# Nanobody mutants against a gammaproteobacterial peptidyl-prolyl cis-trans isomerase

Target, a peptidyl-prolyl cis-trans isomerase from Gammaproteobacteria: MIRFETSHGAFVVELFPKEAPITVENFQRYVDDGHFDGTIFHRIVPGFVIQGGGFTADFVNKRTRAPISNEAQNGLKNLRGTLSMARTSDINSATSQFFVNLADNAFLDHGPRDFGYAVFGRSPYGC

Starting nanobody (VHH), numbered sequentially along the chain: EVQLVESGGGVVQPGGSLRLSCVASRISIKGLMMAWYRQTPGNQRDWLATISEIGIRYYADSVKGRFTVSRDNAKNTVYLQMNSLRPEDTALYYCRDLDYNYWGQGTLVTVSS

This is the structural model for those sequences.
């Protein structure tokens, strides 16, 4: 369990280091650096996701480290309550932004039509 | 190639109004967070307004009550209505996609005192 602060309060998450070792290490380093302090969930889509970890309330990007390889092939599914890495159209572009699945979002999973989004944790409290 | 193209800039008197447009091509803005920034010479770009894919609007304190962001997904366009313009609003205005991080080239607004 890891606890971190955002502008929306504290989040407690369980991480999956066996399935997503690169992603979990990256996320843990951002947590240890206090990177998420003052960040908002800047994208909220009811019934789909909430996304945060990259912007402060005045929509300034927080500086990030180099992007990481996408671990979406890890067998974990984008089920309700799981955390996944946000990215651009480049599958290997994730840095600090993540989203929480508010539903079972199977179209985000690794497959033949989309490489998918890497699940790396879950929230025991949901959203 | 993805492009965001701003237009509608120009020269206005203090107290005047302008509406800026940002037309996207090769990317649908449907489902994207869209934002407006401005830049004065020698400074960083300042955030002004954001509109979510479902229409939630956010504003910087400096423009709240004067500027309104809106979107028309059918026209693939985001707008910034600027009212009660002041000389300090003189800047290059940029449209940005917050999800894939595309920027427009900017449109110049000059408010002459």
């Amino acid at each position: 369990m890891i606890r971190f602060e955002t502008s929306h309060g504290a989040f407690v998450v369980e991480l999956f280091p066996k399935e997503a070792p690169i992603t979990v290490e990256n996320f843990q380093r951002y947590v240890d650096d206090g990177h998420f302090d003052g960040t908002i969930f800047h994208r909220i889509v009811p019934g789909f996701v909430i996304q945060g970890g990259g912007f402060t309330a005045d929509f300034v990007n927080k500086r990030t480290r180099a992007p990481i390889s996408n671990e979406a092939q890890n067998g974990l599914k984008n089920l309700r309550g799981t955390l996944s890495m946000a990215r651009t159209s480049d599958i290997n572009s994730a840095t600090s932004q993540f989203f929480v699945n508010l539903a079972d979002n199977a179209f985000l999973d690794h497959g033949p039509r989309d490489f998918g989004y890497a699940v790396f944790g879950r929230s025991p409290y949901g959203c | 190639e993805v492009q965001l193209v701003e237009s509608g800039g120009g020269v206005v008197q203090p107290g005047g109004s302008l509406r800026l447009s940002c037309v996207a091509s090769r990317i649908s803005i449907k489902g994207l967070m869209m934002a407006w920034y401005r830049q004065t010479p020698g400074n960083q770009r300042d955030w002004l307004a954001t509109i979510s894919e479902i229409g939630i609007r956010y504003y910087a304190d400096s423009v709240k009550g004067r500027f309104t962001v809106s979107r028309d997904n059918a026209k693939n366009t985001v707008y910034l209505q600027m009212n009660s313009l002041r000389p300090e609003d003189t800047a290059l205005y940029y449209c940005r996609d917050l999800d894939y991080n595309y920027w427009g080239q900017g449109t110049l607004v000059t408010v002459s005192s």

All structures and binding effects described here were predicted by a model and are not experimental findings.

## Around the target's Phe59, Arg43 and Thr88

The Y58N mutant, in CDR2, came out behind the starting design in the prediction. The nanobody's Tyr58 had packed against Phe59 in a target loop, and with asparagine the complex could not be modelled with confidence. A small polar amide was probably a poor substitute for a broad ring beside that phenylalanine.

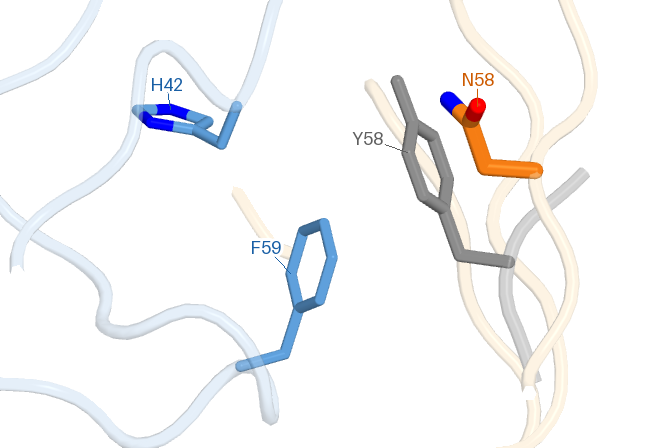
Y58N near target His42 and Phe59, with the old side chain in gray, the new one in orange and target residues in blue. Throughout, dashed lines are the polar contacts of just the one model drawn; the discussion ignores those that don't recur across predictions.

M33F, in CDR1, was predicted to impair binding. Met33 had rested on the target's strand residues His42 and Arg43, whereas the mutant had no reliable placement. Phenylalanine kept the position hydrophobic, but its rigid ring may have been unable to follow the surface as flexible methionine did.

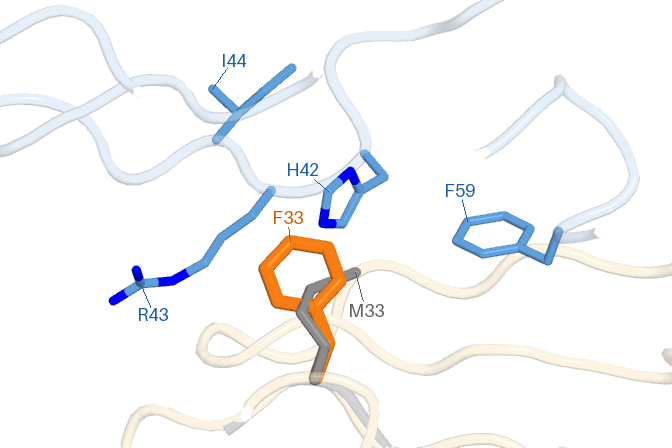
M33F laid onto the earlier design's pose, with target His42, Arg43, Ile44 and Phe59.

With Y100R, in CDR3, predicted affinity stayed about the same, so the starting design remained the current lead. Tyr100 had lain against the target's Thr88, and arginine made no lasting contact. The tyrosine's packing therefore seemed to contribute little.

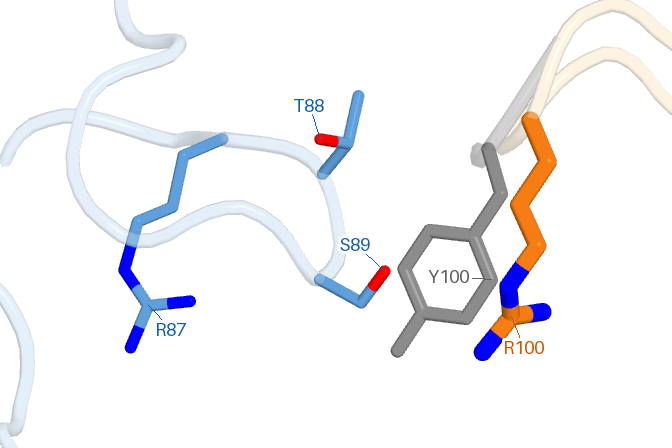
Y100R beside target Arg87, Thr88 and Ser89.

Combining L98I and Y102L in CDR3 decreased predicted affinity and left the binding mode uncertain. Leu98 had packed against the target's Phe55 and Phe59, while Tyr102 had no stable contact. Isoleucine branches closer to the backbone and may have fitted those rings less well, although the effects of the two mutations could not be separated.

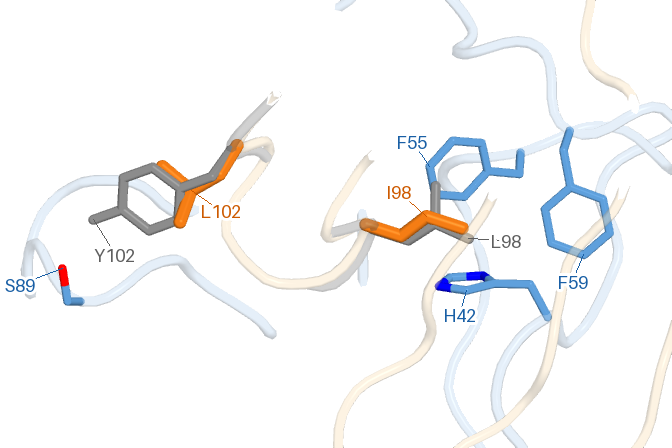
L98I and Y102L laid onto the earlier design's pose, with target His42, Phe55, Phe59 and Ser89.

The CDR2 mutant T50R came out behind the current lead in the prediction. Thr50 had sat against the target's Phe59, and no dependable complex emerged with arginine. A long, charged side chain plausibly crowded a spot that suited a compact one.

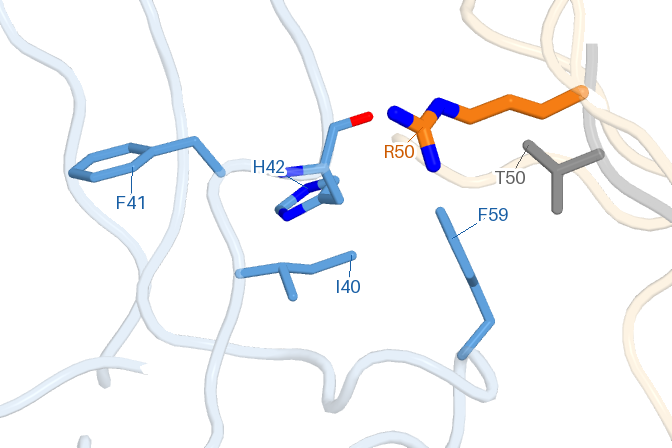
T50R with target Ile40, Phe41, His42 and Phe59.

## CDR1 and the contacts with Phe55 and Phe59

G31F, in CDR1, was predicted to improve binding, and this mutant became the current lead. Gly31 had only grazed the target's Arg43, and Phe31 did no more, so the contacts did not explain the gain. Replacing glycine restricts the backbone and may have steadied the loop.

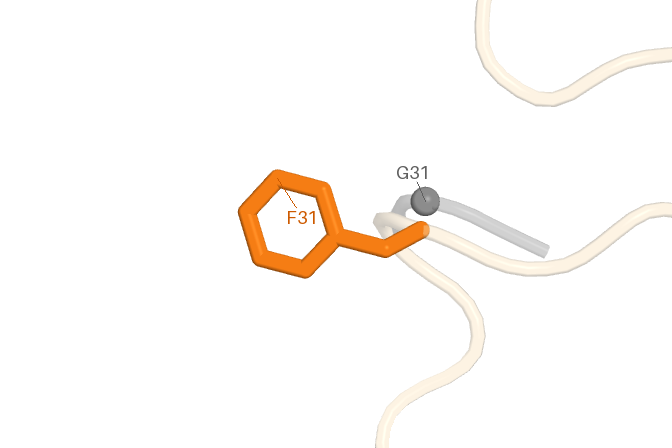
G31F, with no target residue close enough to be drawn.

Predicted affinity decreased sharply when M33Q was added. In the current lead, Met33 had packed against the target's Arg43 and Phe59, but the glutamine mutant could not be placed reliably. Glutamine has a similar reach and ends in a polar amide. Together with M33F, this suggested that the site needed a side chain both nonpolar and pliable.

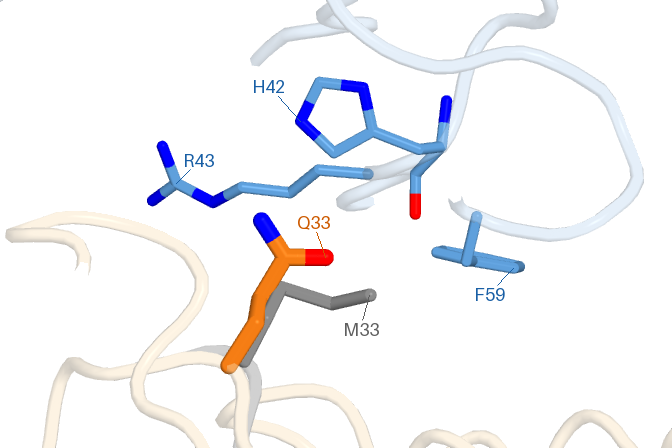
M33Q with target His42, Arg43 and Phe59.

The mutant carrying F31H and R96N came out far behind in the prediction, with its position on the target unresolved. Phe31 had hardly reached the target, whereas Arg96 in CDR3 had packed against the target's Phe55 and hydrogen-bonded to its Asn61. Asparagine may have been too short to do both, though the removal of Phe31 could also have mattered.

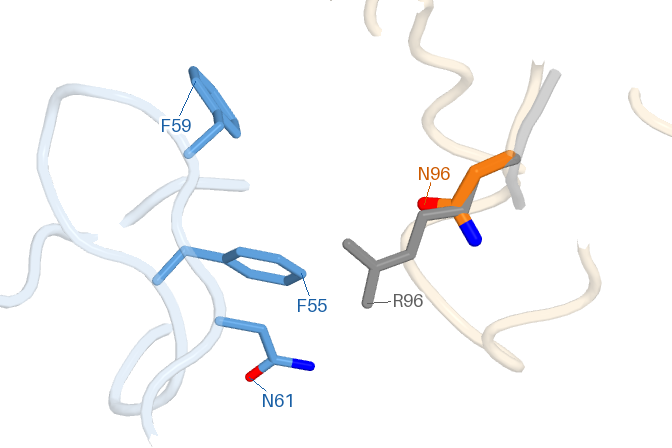
R96N with target Phe55, Phe59 and Asn61.

T50Y was predicted to impair binding severely. In place of the contact between Thr50 and the target's Phe59, the model offered no trustworthy arrangement. An aromatic ring might seem a natural partner for phenylalanine, but the tyrosine and arginine results both pointed to limited room at this position.

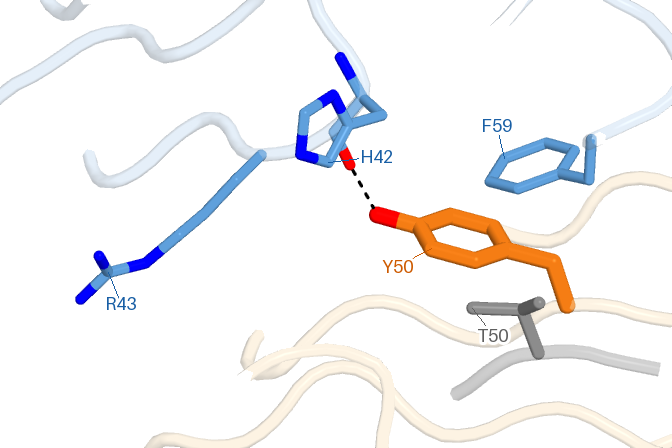
T50Y with target His42, Arg43 and Phe59.

## CDR3 against the target's loops

Together, I29L, R96Y and Y100Q increased predicted affinity, and all three were carried forward in the current lead. Position 29, in CDR1, had no steady contact before or after. Tyr96 took over arginine's packing on the target's Phe55 and its hydrogen bond to Asn61, a role suited to a ring tipped with a hydroxyl. Gln100 kept the contact with the target's Thr88 and added a hydrogen bond to the backbone of Ser89. That bond was a plausible source of the gain, but none of these mutations was tested alone.

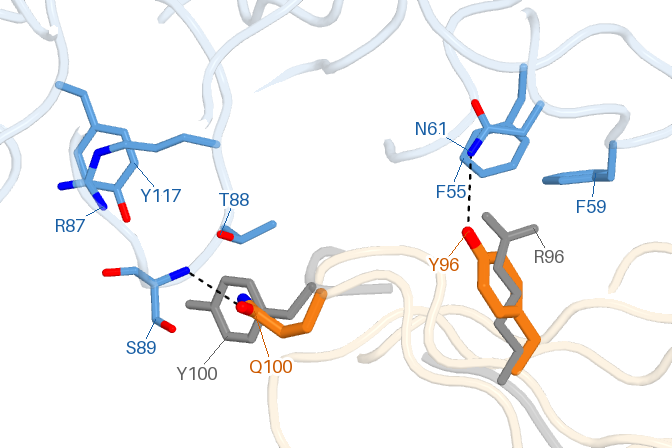
Y100Q and R96Y with target residues including Phe55, Asn61, Thr88 and Ser89.

L98V caused a large decrease in predicted affinity. Leu98 had touched both Phe55 and Phe59 of the target, and the valine mutant yielded no confident complex. Valine is also hydrophobic, but it is a carbon smaller and branches earlier, so it probably could not fill the same space.

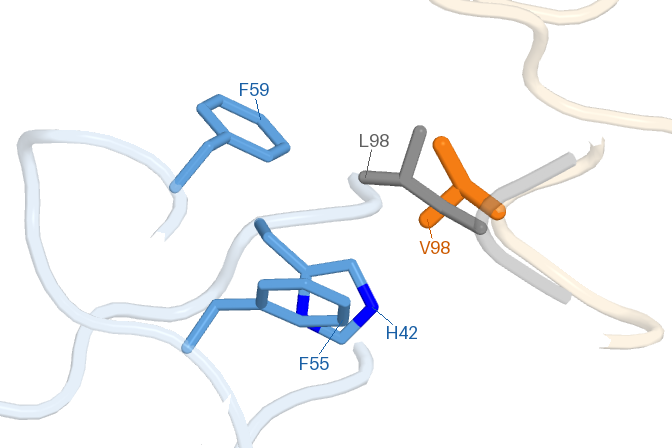
L98V with target His42, Phe55 and Phe59.

Pairing F31Y with L98N gave a mutant that came out well behind in the prediction and could not be positioned with any certainty. The first mutation added a hydroxyl to a ring that only brushed the target's Arg43. The second put a polar amide where leucine had met the target's Phe55 and Phe59. L98N seemed the likelier cause, although the pair did not isolate it.

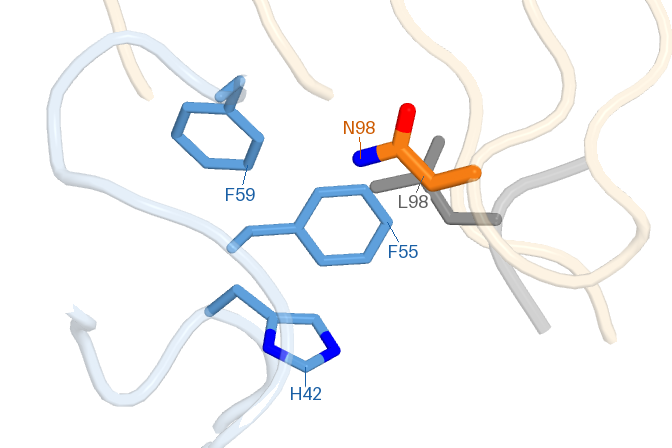
L98N with target His42, Phe55 and Phe59.

## The CDR1 loop and the CDR3 contacts

K30A and L32N, both in CDR1, were together predicted to improve binding and were kept in the current lead. Neither position made a steady contact with the target before or after, leaving the gain unexplained at the interface. Removing a charge and a hydrophobic side chain on either side of Phe31 may have altered how the loop presented Met33.

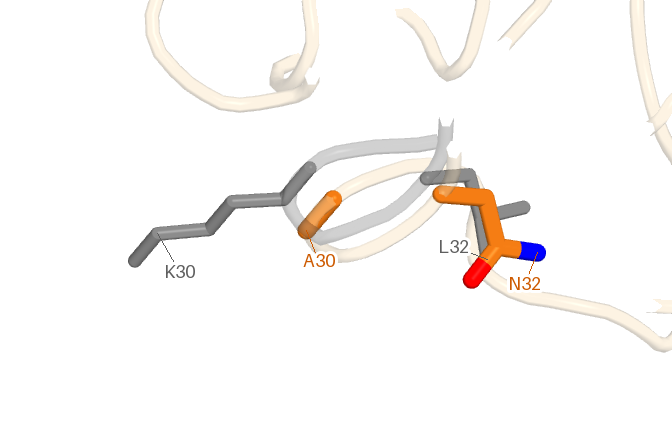
K30A and L32N, with no target residue close enough to be drawn.

Predicted affinity decreased steeply for the combination of F31D, E53Y and D99H, and its binding mode was uncertain. Glu53 in CDR2 had packed against the target's Arg43 and Val45 and formed a salt bridge with Arg43, which neutral tyrosine could not reproduce. Phe31 had only skimmed the target's Arg43, and Asp99 in CDR3 had lightly touched its Arg43, Gln51, Arg87 and Thr88. Removing two acidic residues near target arginines was a plausible cost, and the new aspartate at 31 did not rescue the mutant. No single mutation could be blamed.

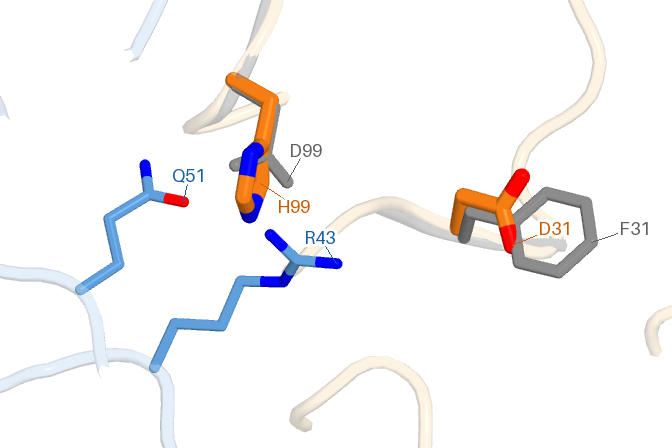
D99H and F31D laid onto the earlier design's pose, with target Arg43 and Gln51.

The L98G mutant came out far behind the current lead in the prediction. Glycine removed the whole side chain that had packed against the target's Phe55 and Phe59, and no reliable complex was found. As with valine, the likely problem was unfilled hydrophobic space, perhaps compounded by a looser CDR3.

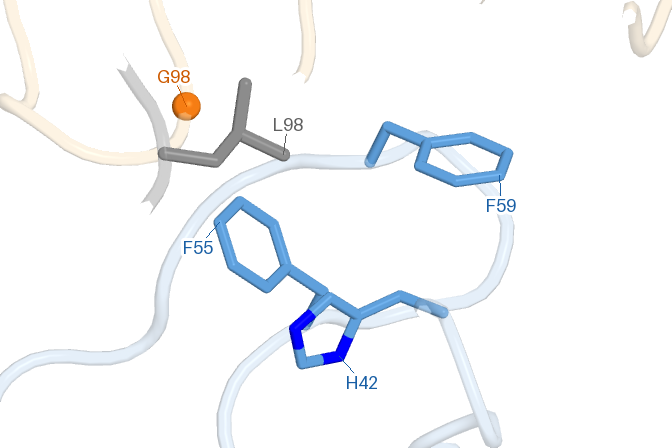
L98G with target His42, Phe55 and Phe59.

F31T with Q100R was predicted to impair binding greatly, and the model could not settle on a placement. Gln100 had packed against the target's Thr88 and, in this lead, hydrogen-bonded to both the backbone and side chain of Ser89. Arginine had made no steady contact when it replaced Tyr100, so it may have forfeited those bonds here. The loss of Phe31, marginal at the interface but favorable when introduced, could equally have contributed.

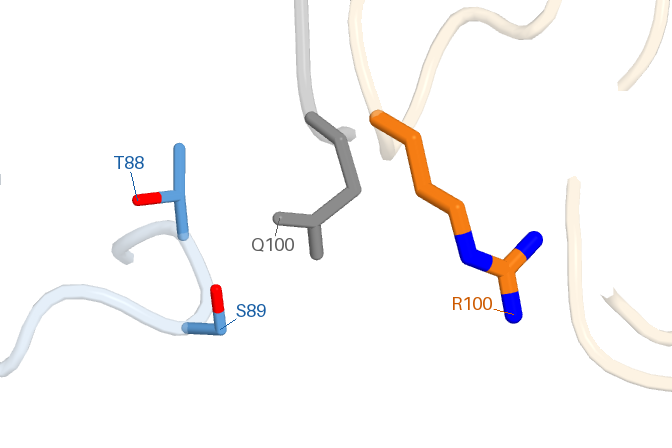
Q100R with target Thr88 and Ser89.

The combination of M33L, L98F and D99N produced a large decrease in predicted affinity, with no dependable structure for the complex. Met33 had packed against the target's His42 and Arg43, Leu98 against its Phe55 and Phe59, and Asp99 had lain loosely near its Arg43 and Arg87. Positions 33 and 98 stayed hydrophobic, so altered shape may have been responsible, as may the charge lost at 99.

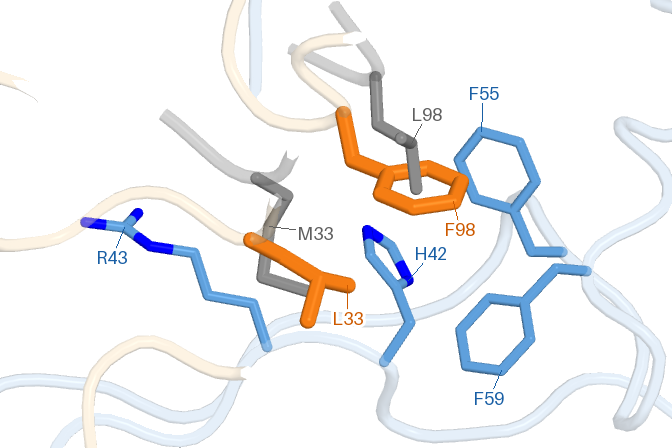
L98F and M33L laid onto the earlier design's pose, with target His42, Arg43, Phe55 and Phe59.

## The final design and what the target favors

The best design carried I29L, K30A, G31F, L32N, R96Y and Y100Q. It came out far ahead of the starting nanobody in the prediction, and its interface was modelled with confidence.

Final sequence: EVQLVESGGGVVQPGGSLRLSCVASRISLAFNMMAWYRQTPGNQRDWLATISEIGIRYYADSVKGRFTVSRDNAKNTVYLQMNSLRPEDTALYYCYDLDQNYWGQGTLVTVSS

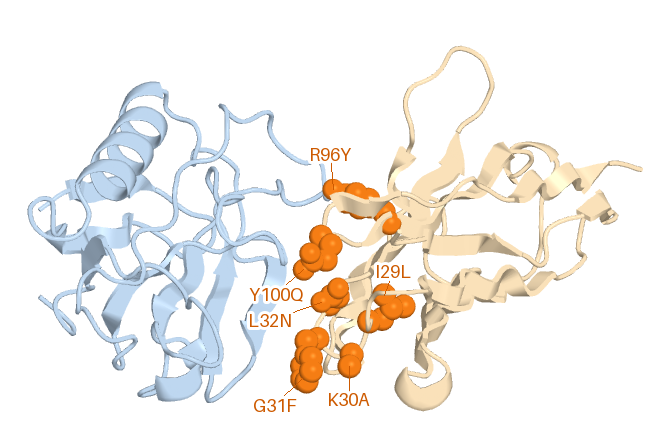
The whole final complex, with the target in pale blue, the nanobody in pale orange and side chains that differ from the start as orange spheres.

The predictions favored close, largely nonpolar packing around the target's Phe59. The nanobody supplied it with Trp47, a compact Thr50, an aromatic Tyr58 and Leu98, while its framework Tyr37 hydrogen-bonded to the Phe59 backbone. Leu98 also met the target's Phe55, as did Tyr96, whose hydrogen bond to Asn61 did not persist in the final model. Trp47 and Tyr37 were never varied.

Along the target's His42 to Pro46 stretch, the favored designs kept a flexible, nonpolar Met33, an acidic Glu53 paired with Arg43, and Ile54 against Val45 and Pro46. At the target's Thr88 and Ser89, they offered a neutral hydrogen-bonding side chain, Gln100. Support for Glu53 and Gln100 came from contacts and combined mutants, and Ile54 went untested. CDR1 positions 29 to 32 offered predicted gains without new contacts, with Phe31 the only one shown on its own.

The predictions argued against bulky residues at nanobody position 50, a small polar residue at 58, a ring or an amide at 33, and any shortening of Leu98. Every mutant that replaced Met33 or Leu98 came out behind in the prediction, even with hydrophobic substitutes, suggesting that this target favors the right shape as well as the right chemistry.